The target is a DUF2716 domain-containing protein from Nocardiaceae.

Target sequence: MSFELCPDATAAQWLIDQNLPWYRLAGRGPLGFQKYARLNFIPDPGFAEQRTSDVEFEQKELSELAQVGVALNILAKHTTTPGECYFAMWDGWDSITVASPPNFKIPNRDYFLFQASLADYEDWSSTDPVRWPYGDSPDPAFIWPADHAWCITNDVDPHFATVAANSAAIIQIHADPHVDSVPDDPDVEPPYWA

Starting minibinder sequence: SIKRIYEKLLEVRNLDELSAVFDELVREFEDVEDPKELDLLYAAAKLFREIYKMFANGASPEEVKALAEEYIKKYLPGQ

Backbone model:
């Protein structure tokens, strides 16, 4: 199997050890990296309290999973462990088929934690534990390599994913024309849709 | 040199010429720690991405050059 369910949360302990409020960890990811980017799946709001229901967004050619895949293709070259990566799936998606209970927990978010090679990312939607019957599989909430060289964070609530990585990786993501990335300052709240 | 990257982006005529700038952009990021220079490199990466999208959508080199000139004015004052 391309994605193997981890027996426990040991591989995620480094995230727990960040000692961040749950909403900060789940929404923005870990600290301690050289640079950060946001991958905007839709544009940032133009003003405070703007609602997504009030805007018709242009259809993007790539799904959210495919946009994350663009970032992962770059990030694969910025780790010594591209063959040992971890993927967390939030347990709150309606069509979850994982037989075991969630095995990685923080306050207000329970996850199923999987191990896979980055080379197998395209199989995410076809893996039995994460199969989604009505379209693309749910986005992984976190992705990181065993050497902790970077982390993608993609919670259900924000309109963006966050990438924490070295500077070279982040600039390559900013230059890639297939994603809409912006610089992220972890000390500044990003603009959120209401 | 960061300025050289901007000069090259100003004169690109197609996606092939644009692609040739990418490796130099990445190398400059590897050597730079100064916050002002990093800001210039972030802006160059955004410009690179916008030029790519423009050529992919059939924009002329003249339209691309106009965008590059806007970035130079904004981020390299005194040019």

All structures and binding outcomes here are computed predictions rather than measurements.

## Mutant 1: L41V

Leu41, in the binder's third helix, only grazes target Ile171. Would the L41V mutant bind less well than the starting design?

Result: No, it is predicted to bind better, and it becomes the template for further mutations. Val41 settles against target Ile171, so the shorter, branched side chain probably fits this hydrophobic spot more snugly.

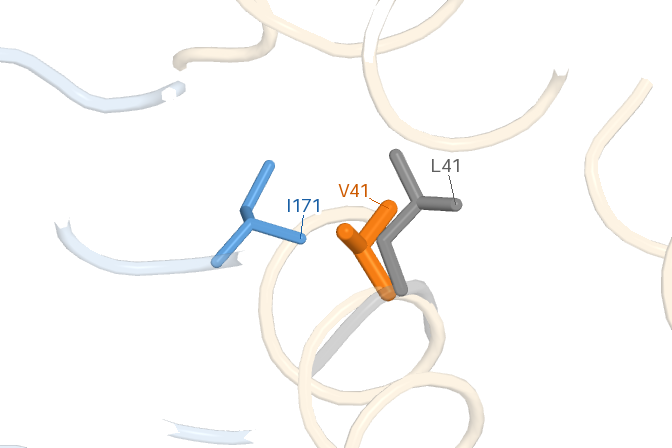
L41V beside target Ile171, with the old side chain gray, the new one orange and target residues blue. In every panel, a dashed line is a polar contact in that particular model; a bond that most other predictions lack is treated as absent in the text.

## Mutant 2: R49A and A56E

Binder Arg49 lies against target Ala175, Asp176 and Pro177, hydrogen-bonds to that loop's backbone and forms a salt bridge with Asp180. Binder Ala56 has no lasting contact. Do R49A and A56E tighten or loosen binding?

Result: Predicted binding tightens greatly, making this the template. Ala49 still touches target Ala175 and Pro177, while binder Lys46 gains hydrogen bonds to target Ser181 and the His174 backbone. Removing arginine may make room for the lysine, though neither mutation is tested alone here.

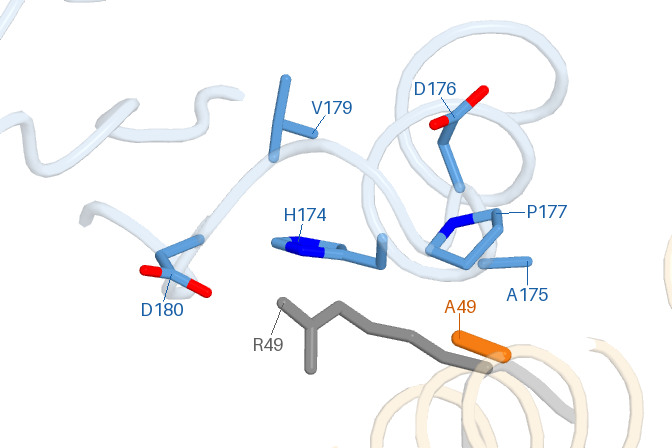
R49A near target Ala175, Pro177 and Asp180.

## Mutant 3: L10G

Leu10, in the binder's first helix, makes no persistent target contact. Can L10G be regarded as beneficial?

Result: No, it is predicted to be detrimental, and the template stays. Binder Leu25 loses touch with target Ile171. Glycine may loosen the first helix, but the contacts offer little explanation.

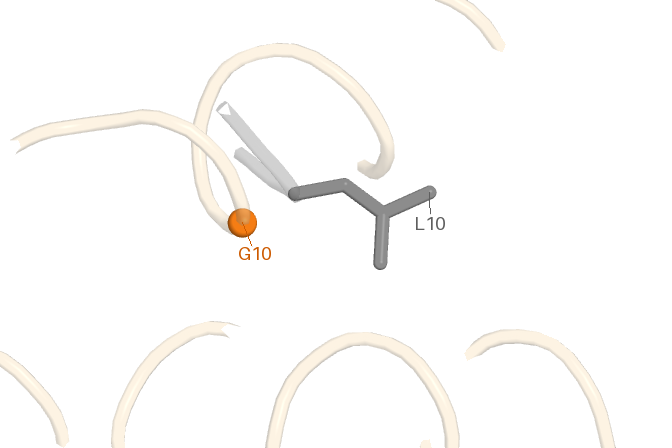
L10G, with no target residue close enough to draw.

## Mutant 4: Y42D and A45F

Binder Tyr42 rests on target Ile170, His174 and Pro183, and binder Ala45 on target His174 and Ala175. Would the Y42D, A45F mutant bind less well than the template?

Result: Yes, far less well in the prediction, with no reliable bound arrangement. Aspartate may fail to replace the ring's packing, phenylalanine may crowd the target helix, or both.

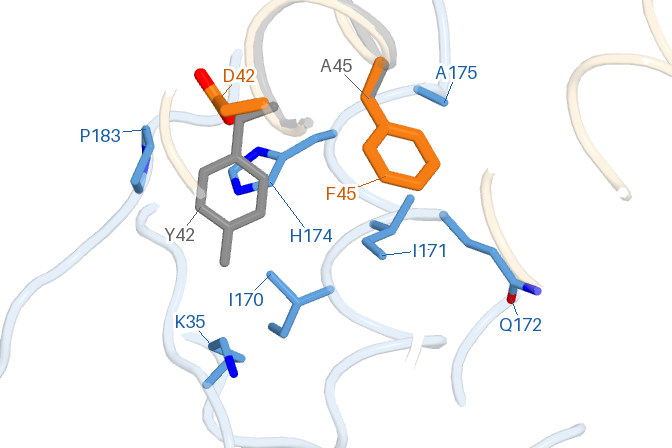
Y42D and A45F overlaid on the template's pose, near target Ile170, His174, Ala175 and Pro183.

## Mutant 5: Y42H and A49V

Binder Tyr42 covers target Ile170, His174 and Pro183, while binder Ala49 meets target Ala175 and Pro177. With Y42H and A49V, is binding tightened or loosened?

Result: Greatly loosened, as modelled. His42 reaches target His174, Val182, Pro183 and the Ser181 backbone but misses Ile170, while Val49 keeps alanine's partners. Lost hydrophobic packing at 42 or added bulk at 49 could be responsible.

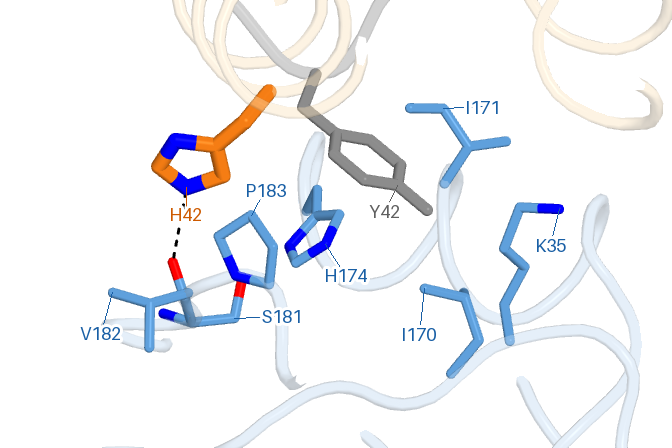
Y42H among target Ile170, His174, Ser181 and Pro183.

## Mutant 6: F22W and F48L

Phe22, in the binder's second helix, touches target Ile171, Gln172 and Ala175. Binder Phe48 also touches that alanine. Do F22W and F48L benefit engagement of the target?

Result: No, the pair is predicted to be very detrimental. Trp22 trades target Ile171 for Asp176, and Leu48 has no stable contact. The larger ring may fit poorly, but the two effects cannot be separated.

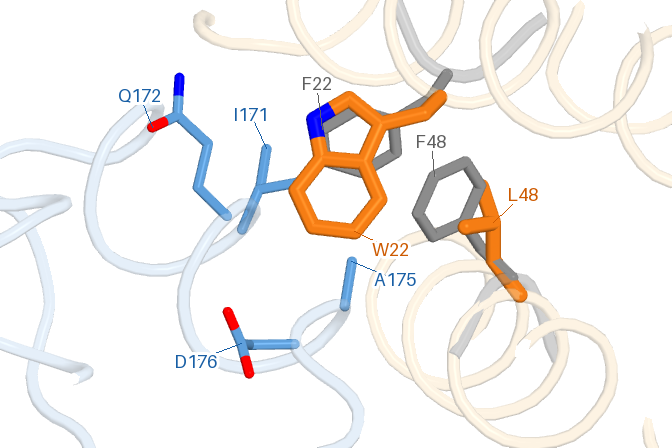
F22W and F48L with target Ile171, Gln172, Ala175 and Asp176.

## Mutant 7: L10G and F48V

Binder Leu10 lies away from the interface, while Phe48 leans on target Ala175. Would combining L10G and F48V weaken binding?

Result: No, predicted binding improves, and this becomes the template. Val48 retains the contact with target Ala175. Since L10G alone is unfavorable, the gain points to F48V, whose compact side chain may sit more comfortably against the target helix.

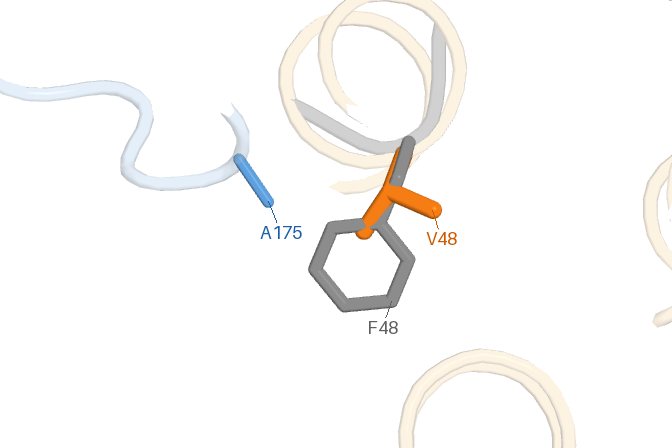
F48V beside target Ala175.

## Mutant 8: Y42S and A45I

Binder Tyr42 and Ala45 both meet target His174, with the tyrosine also covering Ile170 and Pro183, and the alanine Ala175. Do Y42S and A45I tighten or loosen binding?

Result: They loosen predicted binding sharply, leaving the binder's placement uncertain. As in mutant 4, a ring is removed and a small residue enlarged, and either could spoil the fit.

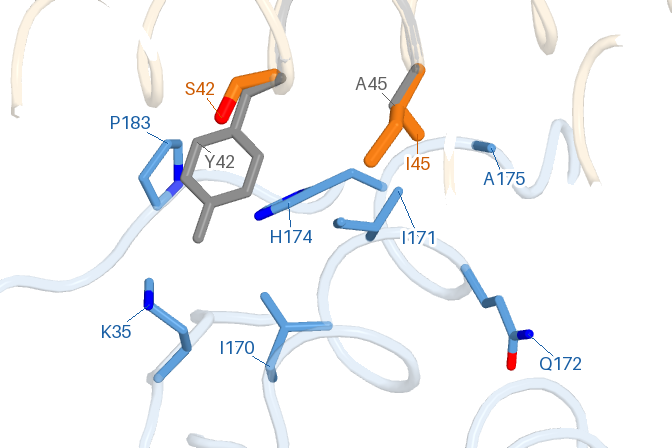
Y42S and A45I superimposed on the template's pose, near target Ile170, His174, Ala175 and Pro183.

## Mutant 9: L25K

Leu25, in the binder's second helix, just brushes target Ile171. Can L25K be counted as helpful?

Result: No, its computed effect is harmful. Lys25 finds no regular partner, and binder Tyr42 shifts from target Ile170 toward Ser181 and Val182. A charge probably suits this hydrophobic edge poorly.

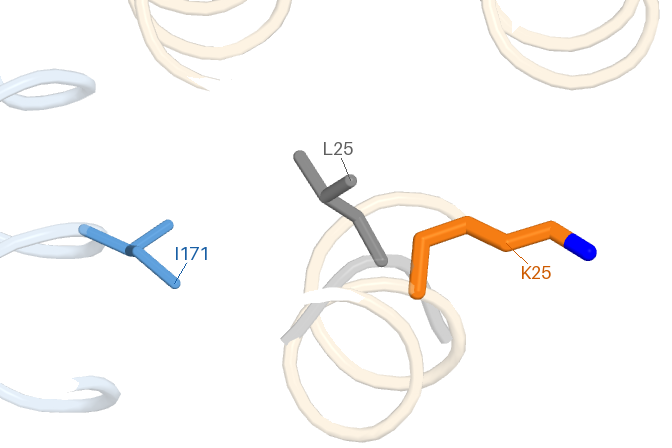
L25K near target Ile171.

## Mutant 10: L38V

Leu38, in the binder's third helix, lies against Lys35 on a target strand. Would L38V bind less well than the template?

Result: No, it is expected to bind about as well, and the template is unchanged. Val38 still touches target Lys35, suggesting that either aliphatic residue can cover the lysine's hydrocarbon stem.

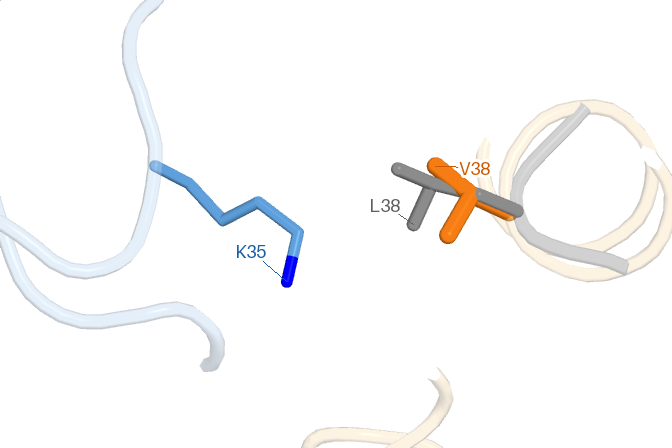
L38V beside target Lys35.

## Mutant 11: F22Q and V41M

Binder Phe22 and Val41 share target Ile171, and the ring also reaches Gln172 and Ala175. With F22Q and V41M, is binding tighter or looser?

Result: Looser, by prediction. Gln22 keeps only target Ala175, and Met41 scarcely meets Ile171. Poorer coverage of that isoleucine is a likely cause, to which both mutations may contribute.

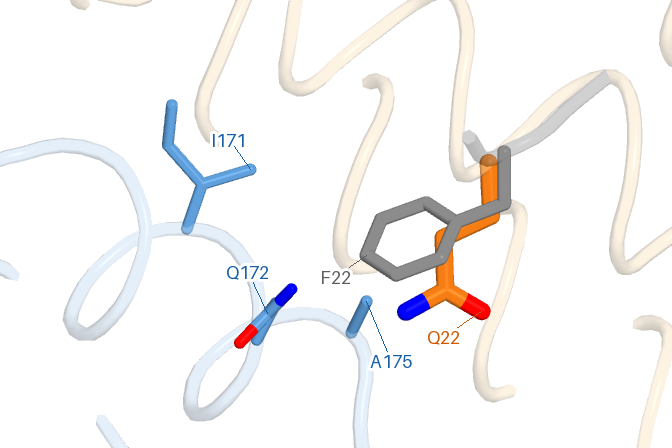
F22Q with target Ile171, Gln172 and Ala175.

## Mutant 12: A49K

Binder Ala49 sits against target Ala175 and Pro177, where helix gives way to loop. Is A49K beneficial?

Result: No, it is modelled as detrimental. Lys49 gains a salt bridge to target Asp180 and a hydrogen bond to the Val179 backbone, but binder Lys46 loses target His174. This echoes Arg49, suggesting that a long positive side chain here interferes with Lys46.

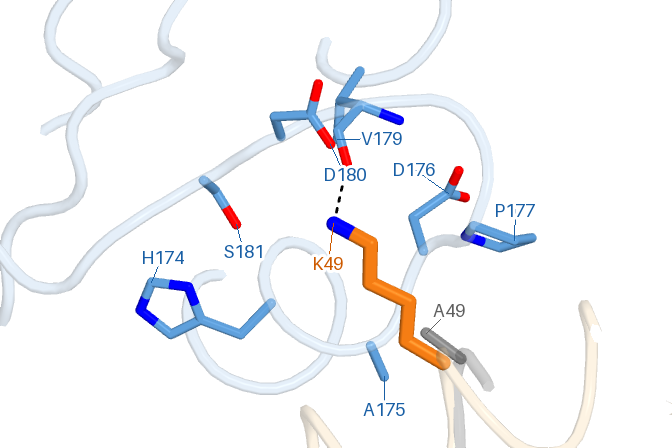
A49K near target His174, Pro177, Val179 and Asp180.

## Mutant 13: L38K and A45I

Binder Leu38 contacts target Lys35, and binder Ala45 nestles against target His174 and Ala175. Would L38K with A45I bind less well than the template?

Result: Yes, predicted binding is far weaker, and no dependable complex emerges. Isoleucine may be too bulky at 45, though Lys38 could also repel target Lys35.

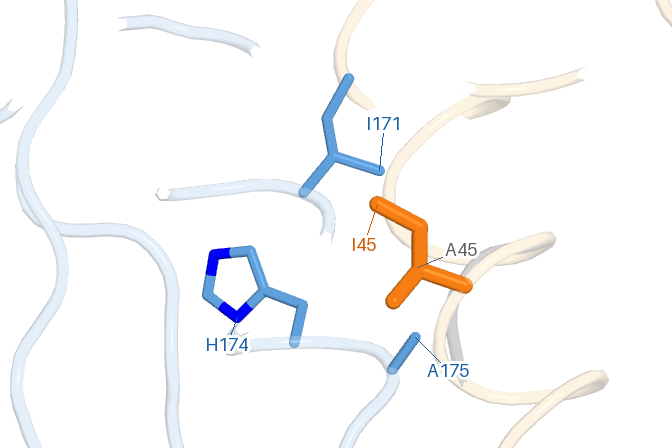
A45I overlaid on the template's pose, beside target Ile171, His174 and Ala175.

## Mutant 14: E30R

Glu30, in a binder loop, hydrogen-bonds through its backbone to target Ser167. Does E30R tighten or loosen binding?

Result: Seemingly neither in the prediction, so the template stays. Arg30 keeps the bond and adds contact with target Ala168. The charge reversal probably matters little because the bond uses the main chain.

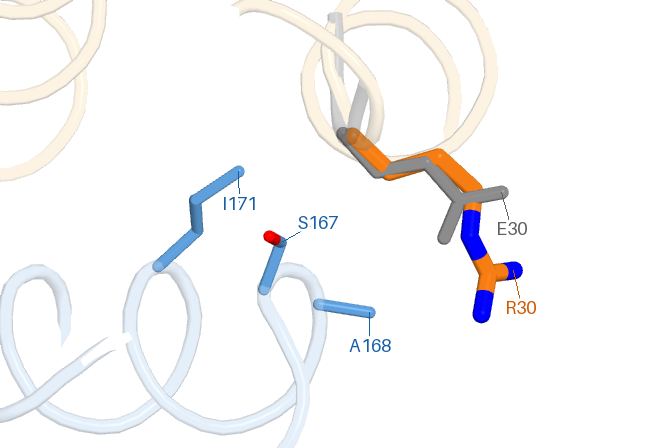
E30R near target Ser167, Ala168 and Ile171.

## Mutant 15: V48F and Y52I

Binder Val48 touches target Ala175, and binder Tyr52 rests on target Pro177. Can V48F with Y52I be considered beneficial?

Result: No, the pair is computed to be strongly detrimental. Both contacts persist, although binder Tyr42 loses target Ile170. V48F undoes an apparently favorable mutation, and isoleucine may cover proline less well than an aromatic ring does, but their shares are unresolved.

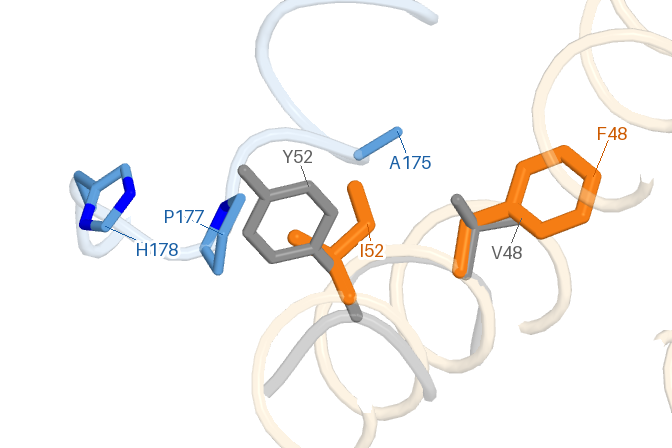
V48F and Y52I with target Ala175, Pro177 and His178.

## What the predictions favor

The best design is mutant 7, which carries L10G, L41V, F48V, R49A and A56E. It has a confidently modelled interface and is predicted to bind far better than the start.

Final sequence: SIKRIYEKLGEVRNLDELSAVFDELVREFEDVEDPKELDLVYAAAKLVAEIYKMFENGASPEEVKALAEEYIKKYLPGQ

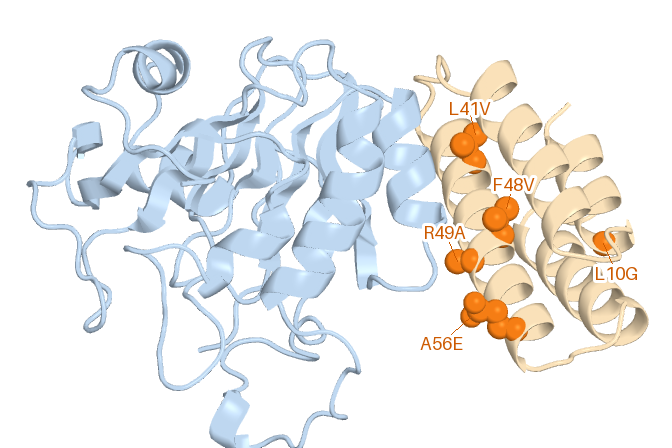
The final complex, with the target pale blue, the binder pale orange and side chains that differ from the start as orange spheres.

The predictions favor a close hydrophobic fit along the target helix from Ile170 to Ala175. On the binder, that means aromatic Phe22 and Tyr42, compact valines at 41 and 48, and alanines at 45 and 49, with Tyr52 covering target Pro177. Binder Lys46 adds hydrogen bonds to target Ser181 and the His174 backbone. Binder position 30 tolerates arginine and 38 tolerates valine, while Gly10 and Glu56 are carried along without evidence that either helps.

The predictions disfavor lysine at binder position 25, and long positive residues at 49 even when they form a salt bridge. Enlarging Ala45 or replacing the rings at 22, 42 and 52 also looks best avoided, though that evidence comes only from paired mutations.